The target was the regulatory protein RecX from Cyclobacteriaceae.

Target sequence: MSLPEKENLGQMASLESLPSEVWNRAASFCAYQERCELEVRAKLQELEVPDALIGSVLERLAEEGFLDERRFVESFVRGRFSIKKWGRVRIRQELKLRGISDELILFGMELIEDEVYQEVLNGLADRKWAATREANPFIKKAKLQRFLLFRGFETDLIRETMERLSRQPS

Starting nanobody, numbered sequentially along the chain: QVQLQESGGGLVQPGGSLRLSCAASGSVSSIYSTGWYRQPPGKQREWVATITSSGKINYADSVKGRFAISRDNAKNTVYLQMNDLKPEDTAVYYCNALTRGGTSWGQGTQVTVSS

Predicted structure:
Amino acid sequence: MSLPEKENLGQMASLESLPSEVWNRAASFCAYQERCELEVRAKLQELEVPDALIGSVLERLAEEGFLDERRFVESFVRGRFSIKKWGRVRIRQELKLRGISDELILFGMELIEDEVYQEVLNGLADRKWAATREANPFIKKAKLQRFLLFRGFETDLIRETMERLSRQPS
Amino acid sequence: QVQLQESGGGLVQPGGSLRLSCAASGSVSSIYSTGWYRQPPGKQREWVATITSSGKINYADSVKGRFAISRDNAKNTVYLQMNDLKPEDTAVYYCNALTRGGTSWGQGTQVTVSS
């Protein structure tokens, strides 16, 4: 299926005139994995859907169940925490970048159980500490801190974790 | 793949202004969204503002009315105009950009607001 040329913009002037191939590609994009509105909007622009129709296409995708930002947030948070082992700070930052509302971000953060979160942090910290060959304890702590901050863990939790590891033989 | 370079940080007195720049290179047409974040001394990084490829803008409550994000597509640069700066705005400021492949971050630029 080829994308419409400029001359085909009249065929896309209303939702009913949207080529079925363009609709099918947009719907398949959403069906393949959960998407946020920003991603779907970018896909529709790539498919050269006229700006005037994008809102209507998004609304129909939502009505038909292809687009749901609550499902997106649930999938995103679980995937980034469980698989990529990102902390809450980074997950929140990434959701903000995707235009997700504060209300949905709060919903997403509540999906992460605190005890499991601490276990993931400890595991990452333990492995990084053991793998860091650094004789100077100040530099070793700094390397661990940078690593955990990059993954998006909270500074108070990182400090507590570094204090625990400092009491251990290196 | 997108590379980002921040600039425009520095020392400024309270009430002053600075304009930060986030210059993008590489696969810049693939950018969905650009954001500004800041990390105050001893604190975790916090979101400041976002501008999407469609031009939708959002700000953190703490900067609304004082900061303005904008984009110059010809220069592939996103700006953060910071007015009425306060000591609480002291931080390293980072930009990032979302693409299909994920998020790219700049190196950061220091902003210090001190009397």

All structures and binding outcomes described here were computed, and none was measured.

## Mutant 1: S53->T

Binder S53, in CDR2, had no stable contact with the target. With threonine there, the nanobody was less likely to bind, by the model, and the starting design remained the parent. T53 only grazed target Q45, which did not explain the loss.

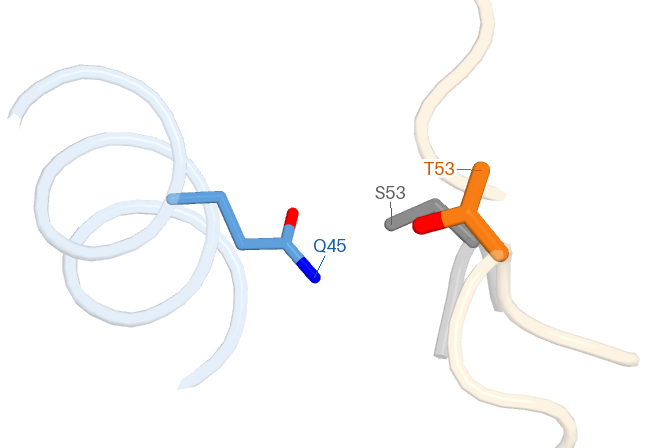
S53->T beside target Q45, with the old side chain in gray, the new one in orange and the target in blue. The close-ups each come from a single predicted structure, whose polar contacts are dashed; the text follows the consensus of the predictions, so the two can differ.

## Mutant 2: S33->G + T34->V

In CDR1, S33 lay against target L97 and hydrogen-bonded to its backbone, while T34 brushed the same leucine. The model judged this mutant far less likely to bind, and it was discarded. No reliable pose emerged. Glycine lacks serine's hydroxyl and loosens the backbone, a plausible cause, although V34 may have contributed.

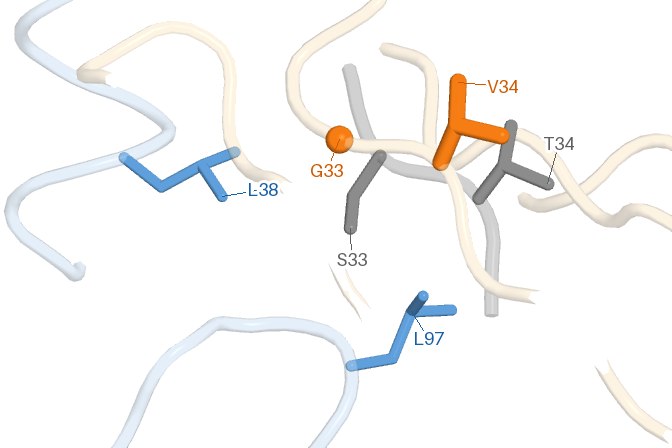
S33->G + T34->V with target L38 and L97.

## Mutant 3: T52->A + T103->E

T52 in CDR2 rested on target L38, and T103 in CDR3 hydrogen-bonded to target E94 while touching E94 and L97. Predicted binding became far less likely, so the parent stood. The mutant could not be placed with confidence. Glutamate may have been repelled by E94, and alanine would cover less of L38.

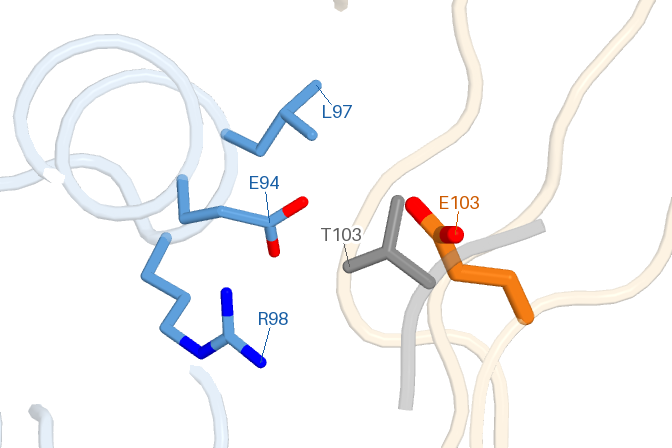
T103->E with target E94, L97 and R98.

## Mutant 4: R100->S

R100 in CDR3 formed a salt bridge with target E46. The serine mutant was more likely to bind, according to the model, and became the parent. S100 made no lasting contact, so the contacts did not account for the gain. An exposed salt bridge can be worth little once the cost of desolvating and ordering an arginine is paid.

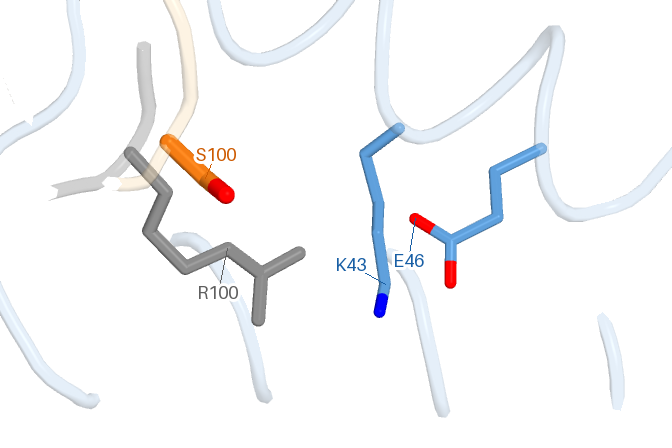
R100->S with target K43 and E46.

## Mutant 5: G35->L + T103->S

Binder G35 lay just within reach of target L97, while T103 touched L97 and bonded to target E94. This pair left the nanobody far less likely to bind in the model and was dropped. No dependable pose was found. Leucine may have overfilled the space left by glycine, while serine gave up a methyl group near L97.

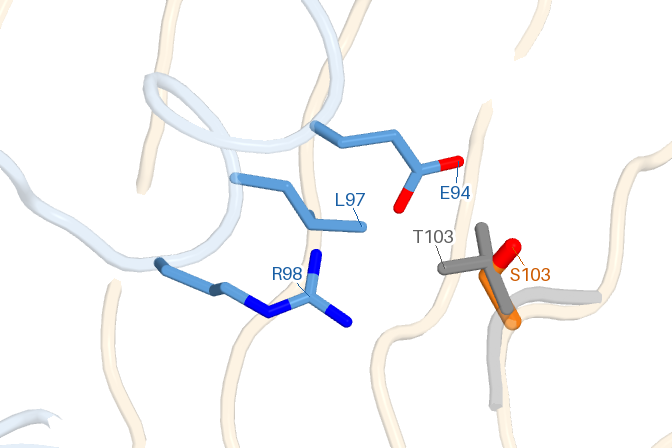
T103->S laid onto the parent's pose, with target E94, L97 and R98.

## Mutant 6: T50->A + N96->L

T50 in CDR2 and N96 in CDR3 both pressed against target L97. By the model, the mutant was far less likely to bind, and the parent was kept. A50 and L96 only skimmed L97, and binder T103 lost its hold on it too. The fit around this leucine seemed to depend on shape more than on added hydrophobicity.

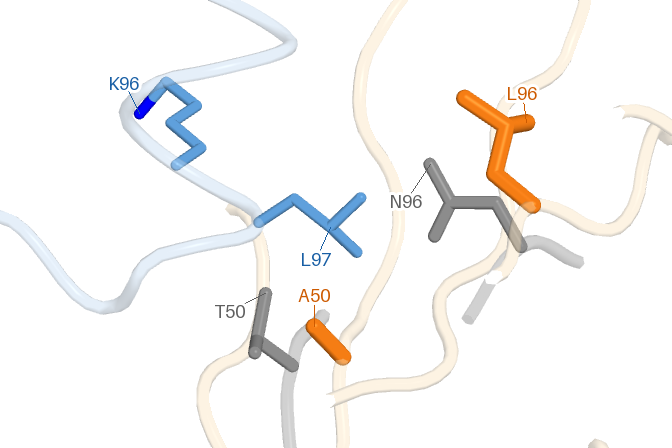
T50->A + N96->L with target K96 and L97.

## Mutant 7: G101->A + T103->H

In CDR3, G101 had no regular partner, whereas T103 bonded to target E94 and touched target L97. The model rated the mutant more likely to bind, and both substitutions were carried forward.

A101 remained out of contact, while H103 kept the hydrogen bond and lay against E94. The pose shifted, bringing binder Q44, W47 and N58 onto target L149, Q93 and K96, respectively. Binder Y37 left Q93, and S33 retained only its hydrogen bond to L97. Histidine suits a carboxylate partner and alanine may have stiffened the loop, but their effects were not separated.

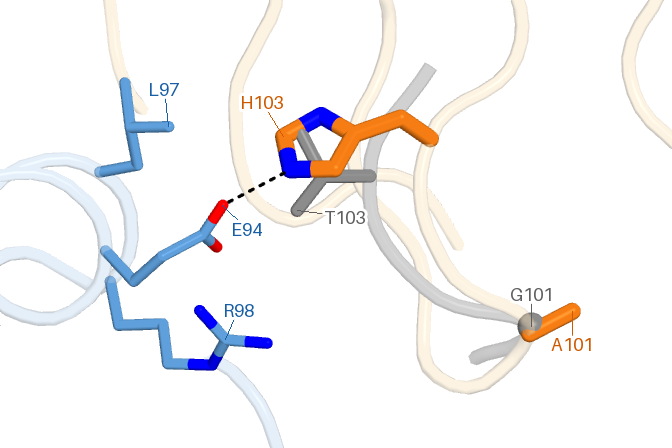
G101->A + T103->H with target E94, L97 and R98.

## Mutant 8: S29->G + Y32->R

In CDR1, S29 brushed target A42 and Q45, and Y32 covered target L38 and E39. Binding was predicted to be far less likely, and neither substitution was retained. There was no trustworthy pose. Arginine may have covered L38 poorly despite the acidic E39 nearby, or glycine may have made the loop too mobile.

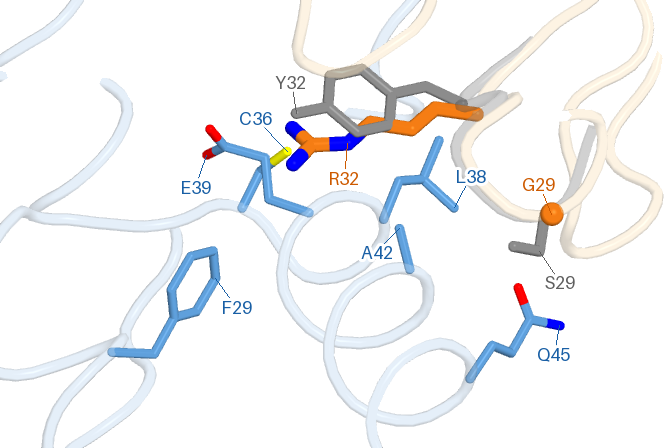
Y32->R + S29->G laid onto the parent's pose, with target F29, C36, L38, E39, A42 and Q45.

## Mutant 9: K56->R

K56 in CDR2 lightly touched target G99, I100 and S101. Arginine made the nanobody far less likely to bind, by the model, and was rejected. R56 preserved the charge and hydrogen-bonded to the G99 backbone, so the contacts left the drop unexplained.

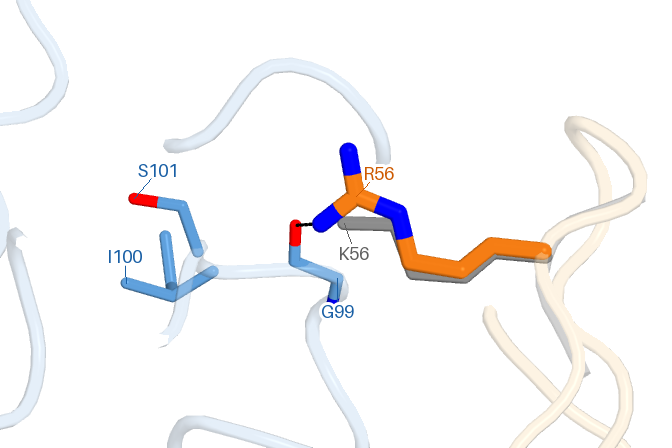
K56->R with target G99, I100 and S101.

## Mutant 10: S53->M + N58->E

In CDR2, S53 grazed target L38 and R41, and N58 leaned on target K96. The mutant came out less likely to bind in the model, leaving the parent unchanged. M53 spread over target R41, A42 and Q45, but E58 found no stable partner. Losing the K96 contact may have mattered, or methionine may have been too bulky.

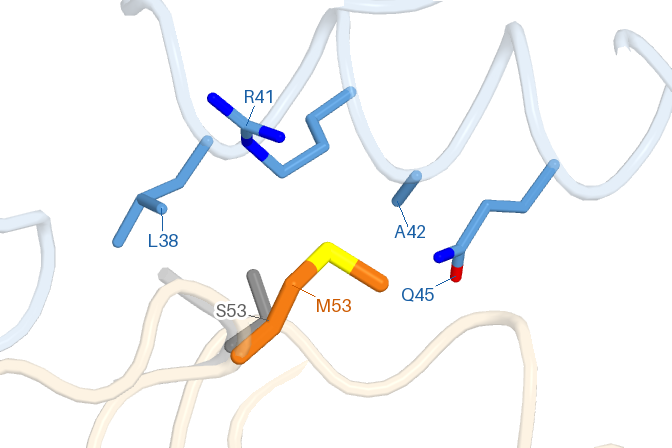
S53->M with target L38, R41, A42 and Q45.

## Mutant 11: S33->K + L98->I

Binder S33 hydrogen-bonded to the backbone of target L97, and L98 in CDR3 sat against target L97 and R98. The prediction made this mutant far less likely to bind, and it was set aside. Its pose was unresolved. Lysine was probably too long to replace serine, though isoleucine's branching could also have spoiled the fit.

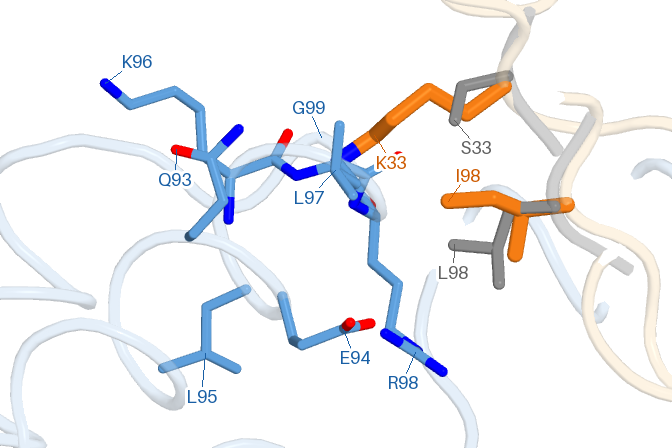
S33->K + L98->I laid onto the parent's pose, with target residues Q93 to G99.

## Mutant 12: S53->A + S54->R

Both CDR2 serines made glancing contact with target L38 and R41. Replacing them gave a mutant far less likely to bind, by the model, so the parent stayed. A53 just reached L38. R54 formed a salt bridge with target E37 and lay on L38 and R41, while binder W47 and N58 lost target K96. Repulsion from R41 and the lost contacts may have outweighed the bridge.

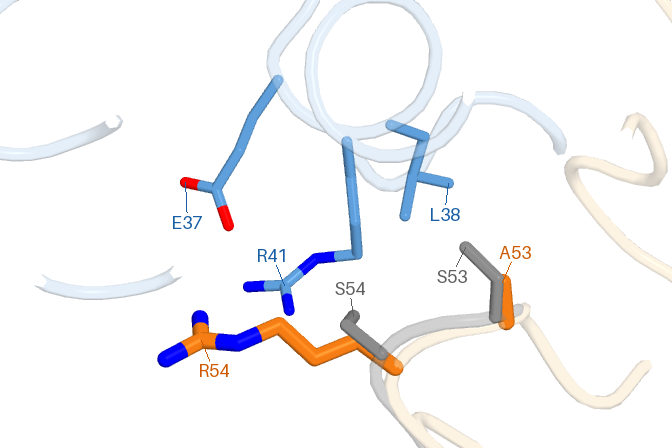
S53->A + S54->R with target E37, L38 and R41.

## Mutant 13: Y32->L + S54->D

Binder Y32 covered target L38 and E39, and S54 skimmed target L38 and R41. The model found this mutant more likely to bind, and it became the parent. L32 kept both of tyrosine's contacts, D54 settled against L38, and binder S100 gained a hydrogen bond to target E39. Closer fitting around L38 may have offset the unfavorable proximity of D54 to target E37, but neither substitution was tested alone.

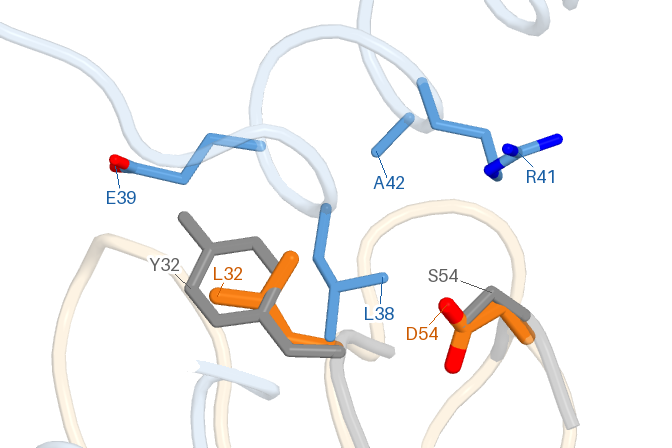
Y32->L + S54->D with target L38, E39, R41 and A42.

## Mutant 14: L32->F + S53->T

Binder L32 rested on target L38 and E39, while S53 grazed L38. The mutant was predicted to be less likely to bind and was not kept. F32 extended to target A42 as well, and T53 still only grazed L38. Threonine had been unfavorable alone in mutant 1, so the ring was not necessarily responsible.

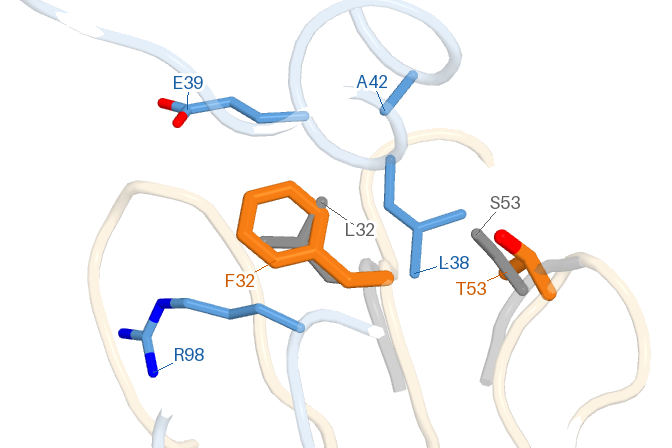
L32->F + S53->T with target L38, E39, A42 and R98.

## Mutant 15: S33->R

Binder S33 supplied a hydrogen bond to the backbone of target L97. With arginine, modelled binding was far less likely, and serine was retained. The nanobody adopted a different pose, in which R33 bonded to the backbone of target C30 and A31 and paired with target E34, close to the like-charged R71. The original site probably had no room for so long a side chain.

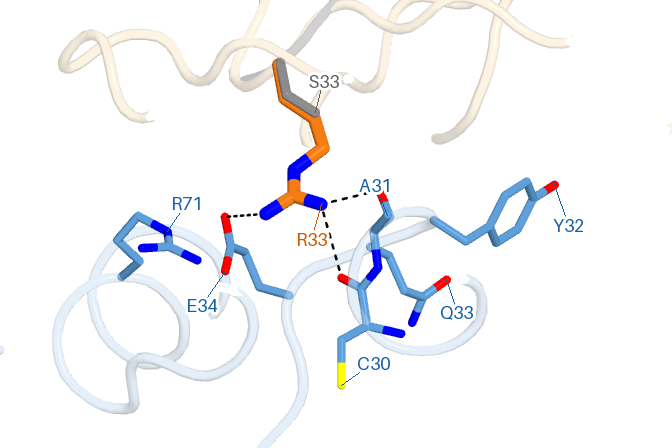
S33->R with the parent laid onto the new pose, showing target C30 to E34 and R71.

## Mutant 16: T34->M + H103->V

Binder T34 had no persistent contact, while H103 lay against target E94 and hydrogen-bonded to it. By the model's estimate the mutant was far less likely to bind, and the parent held. M34 brushed target L97, and V103 moved onto it. The pose shifted: binder Y37 regained target Q93, W47 left it, and Q44 exchanged target R146 for V89. Valine cannot hydrogen-bond to E94, a likely cost, though methionine may have shared the blame.

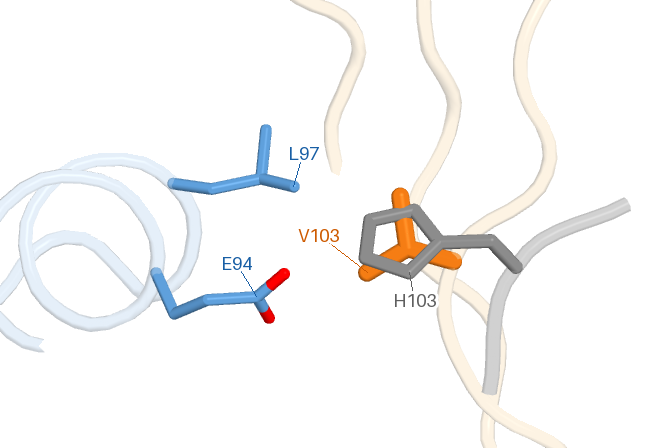
H103->V with target E94 and L97.

## Mutant 17: N58->D

Binder N58 leaned on target K96. The aspartate mutant was about as likely to bind as the parent, by the model, and was not adopted. D58 formed a salt bridge with K96, whose benefit was perhaps cancelled by the cost of desolvating the charges.

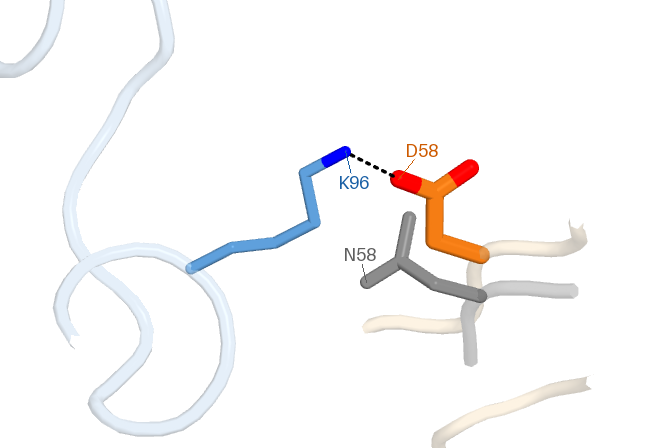
N58->D with target K96.

## The resulting design

The best design was mutant 13, carrying Y32->L + S54->D + R100->S + G101->A + T103->H. It had a confidently predicted interface and was far more likely to bind than the starting nanobody, by the model.

Final sequence: QVQLQESGGGLVQPGGSLRLSCAASGSVSSILSTGWYRQPPGKQREWVATITSDGKINYADSVKGRFAISRDNAKNTVYLQMNDLKPEDTAVYYCNALTSAGHSWGQGTQVTVSS

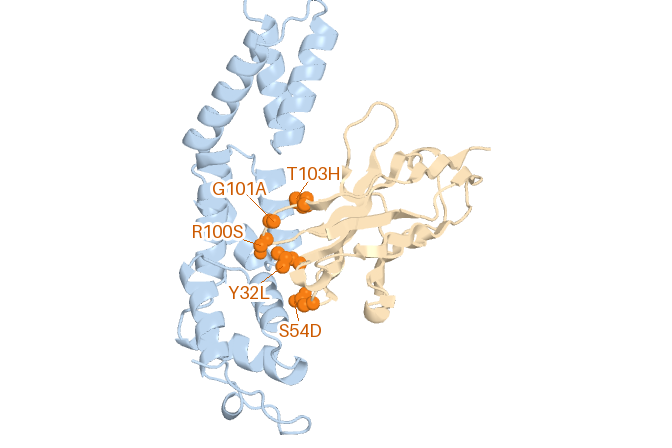
The final complex, with the target in pale blue, the binder in pale orange and the substituted side chains as orange spheres.

The predictions favored a close fit around two target leucines. At L97, this meant binder S33 bonding to the backbone, with T50 and L98 alongside. At L38, it meant compact side chains, binder L32, T52 and D54, with S100 bonding to the neighboring target E39. Target E94 was best served by a hydrogen-bonding partner at binder position 103, preferably histidine in combination with A101. At the margins, binder K56 bonded to the backbone of target G99, N58 or an aspartate met target K96, and the framework residues W47 and Q44 engaged target Q93 and R146/L149, respectively.

The predictions disfavored replacing binder S33 or S53 and introducing arginine at positions 32, 54 or 56. The same held for bulk at 35 and for glutamate, serine or valine at 103, although much of this evidence came from paired substitutions. Salt bridges were a poor guide, since removing one improved predicted binding and no mutant that gained one surpassed its parent.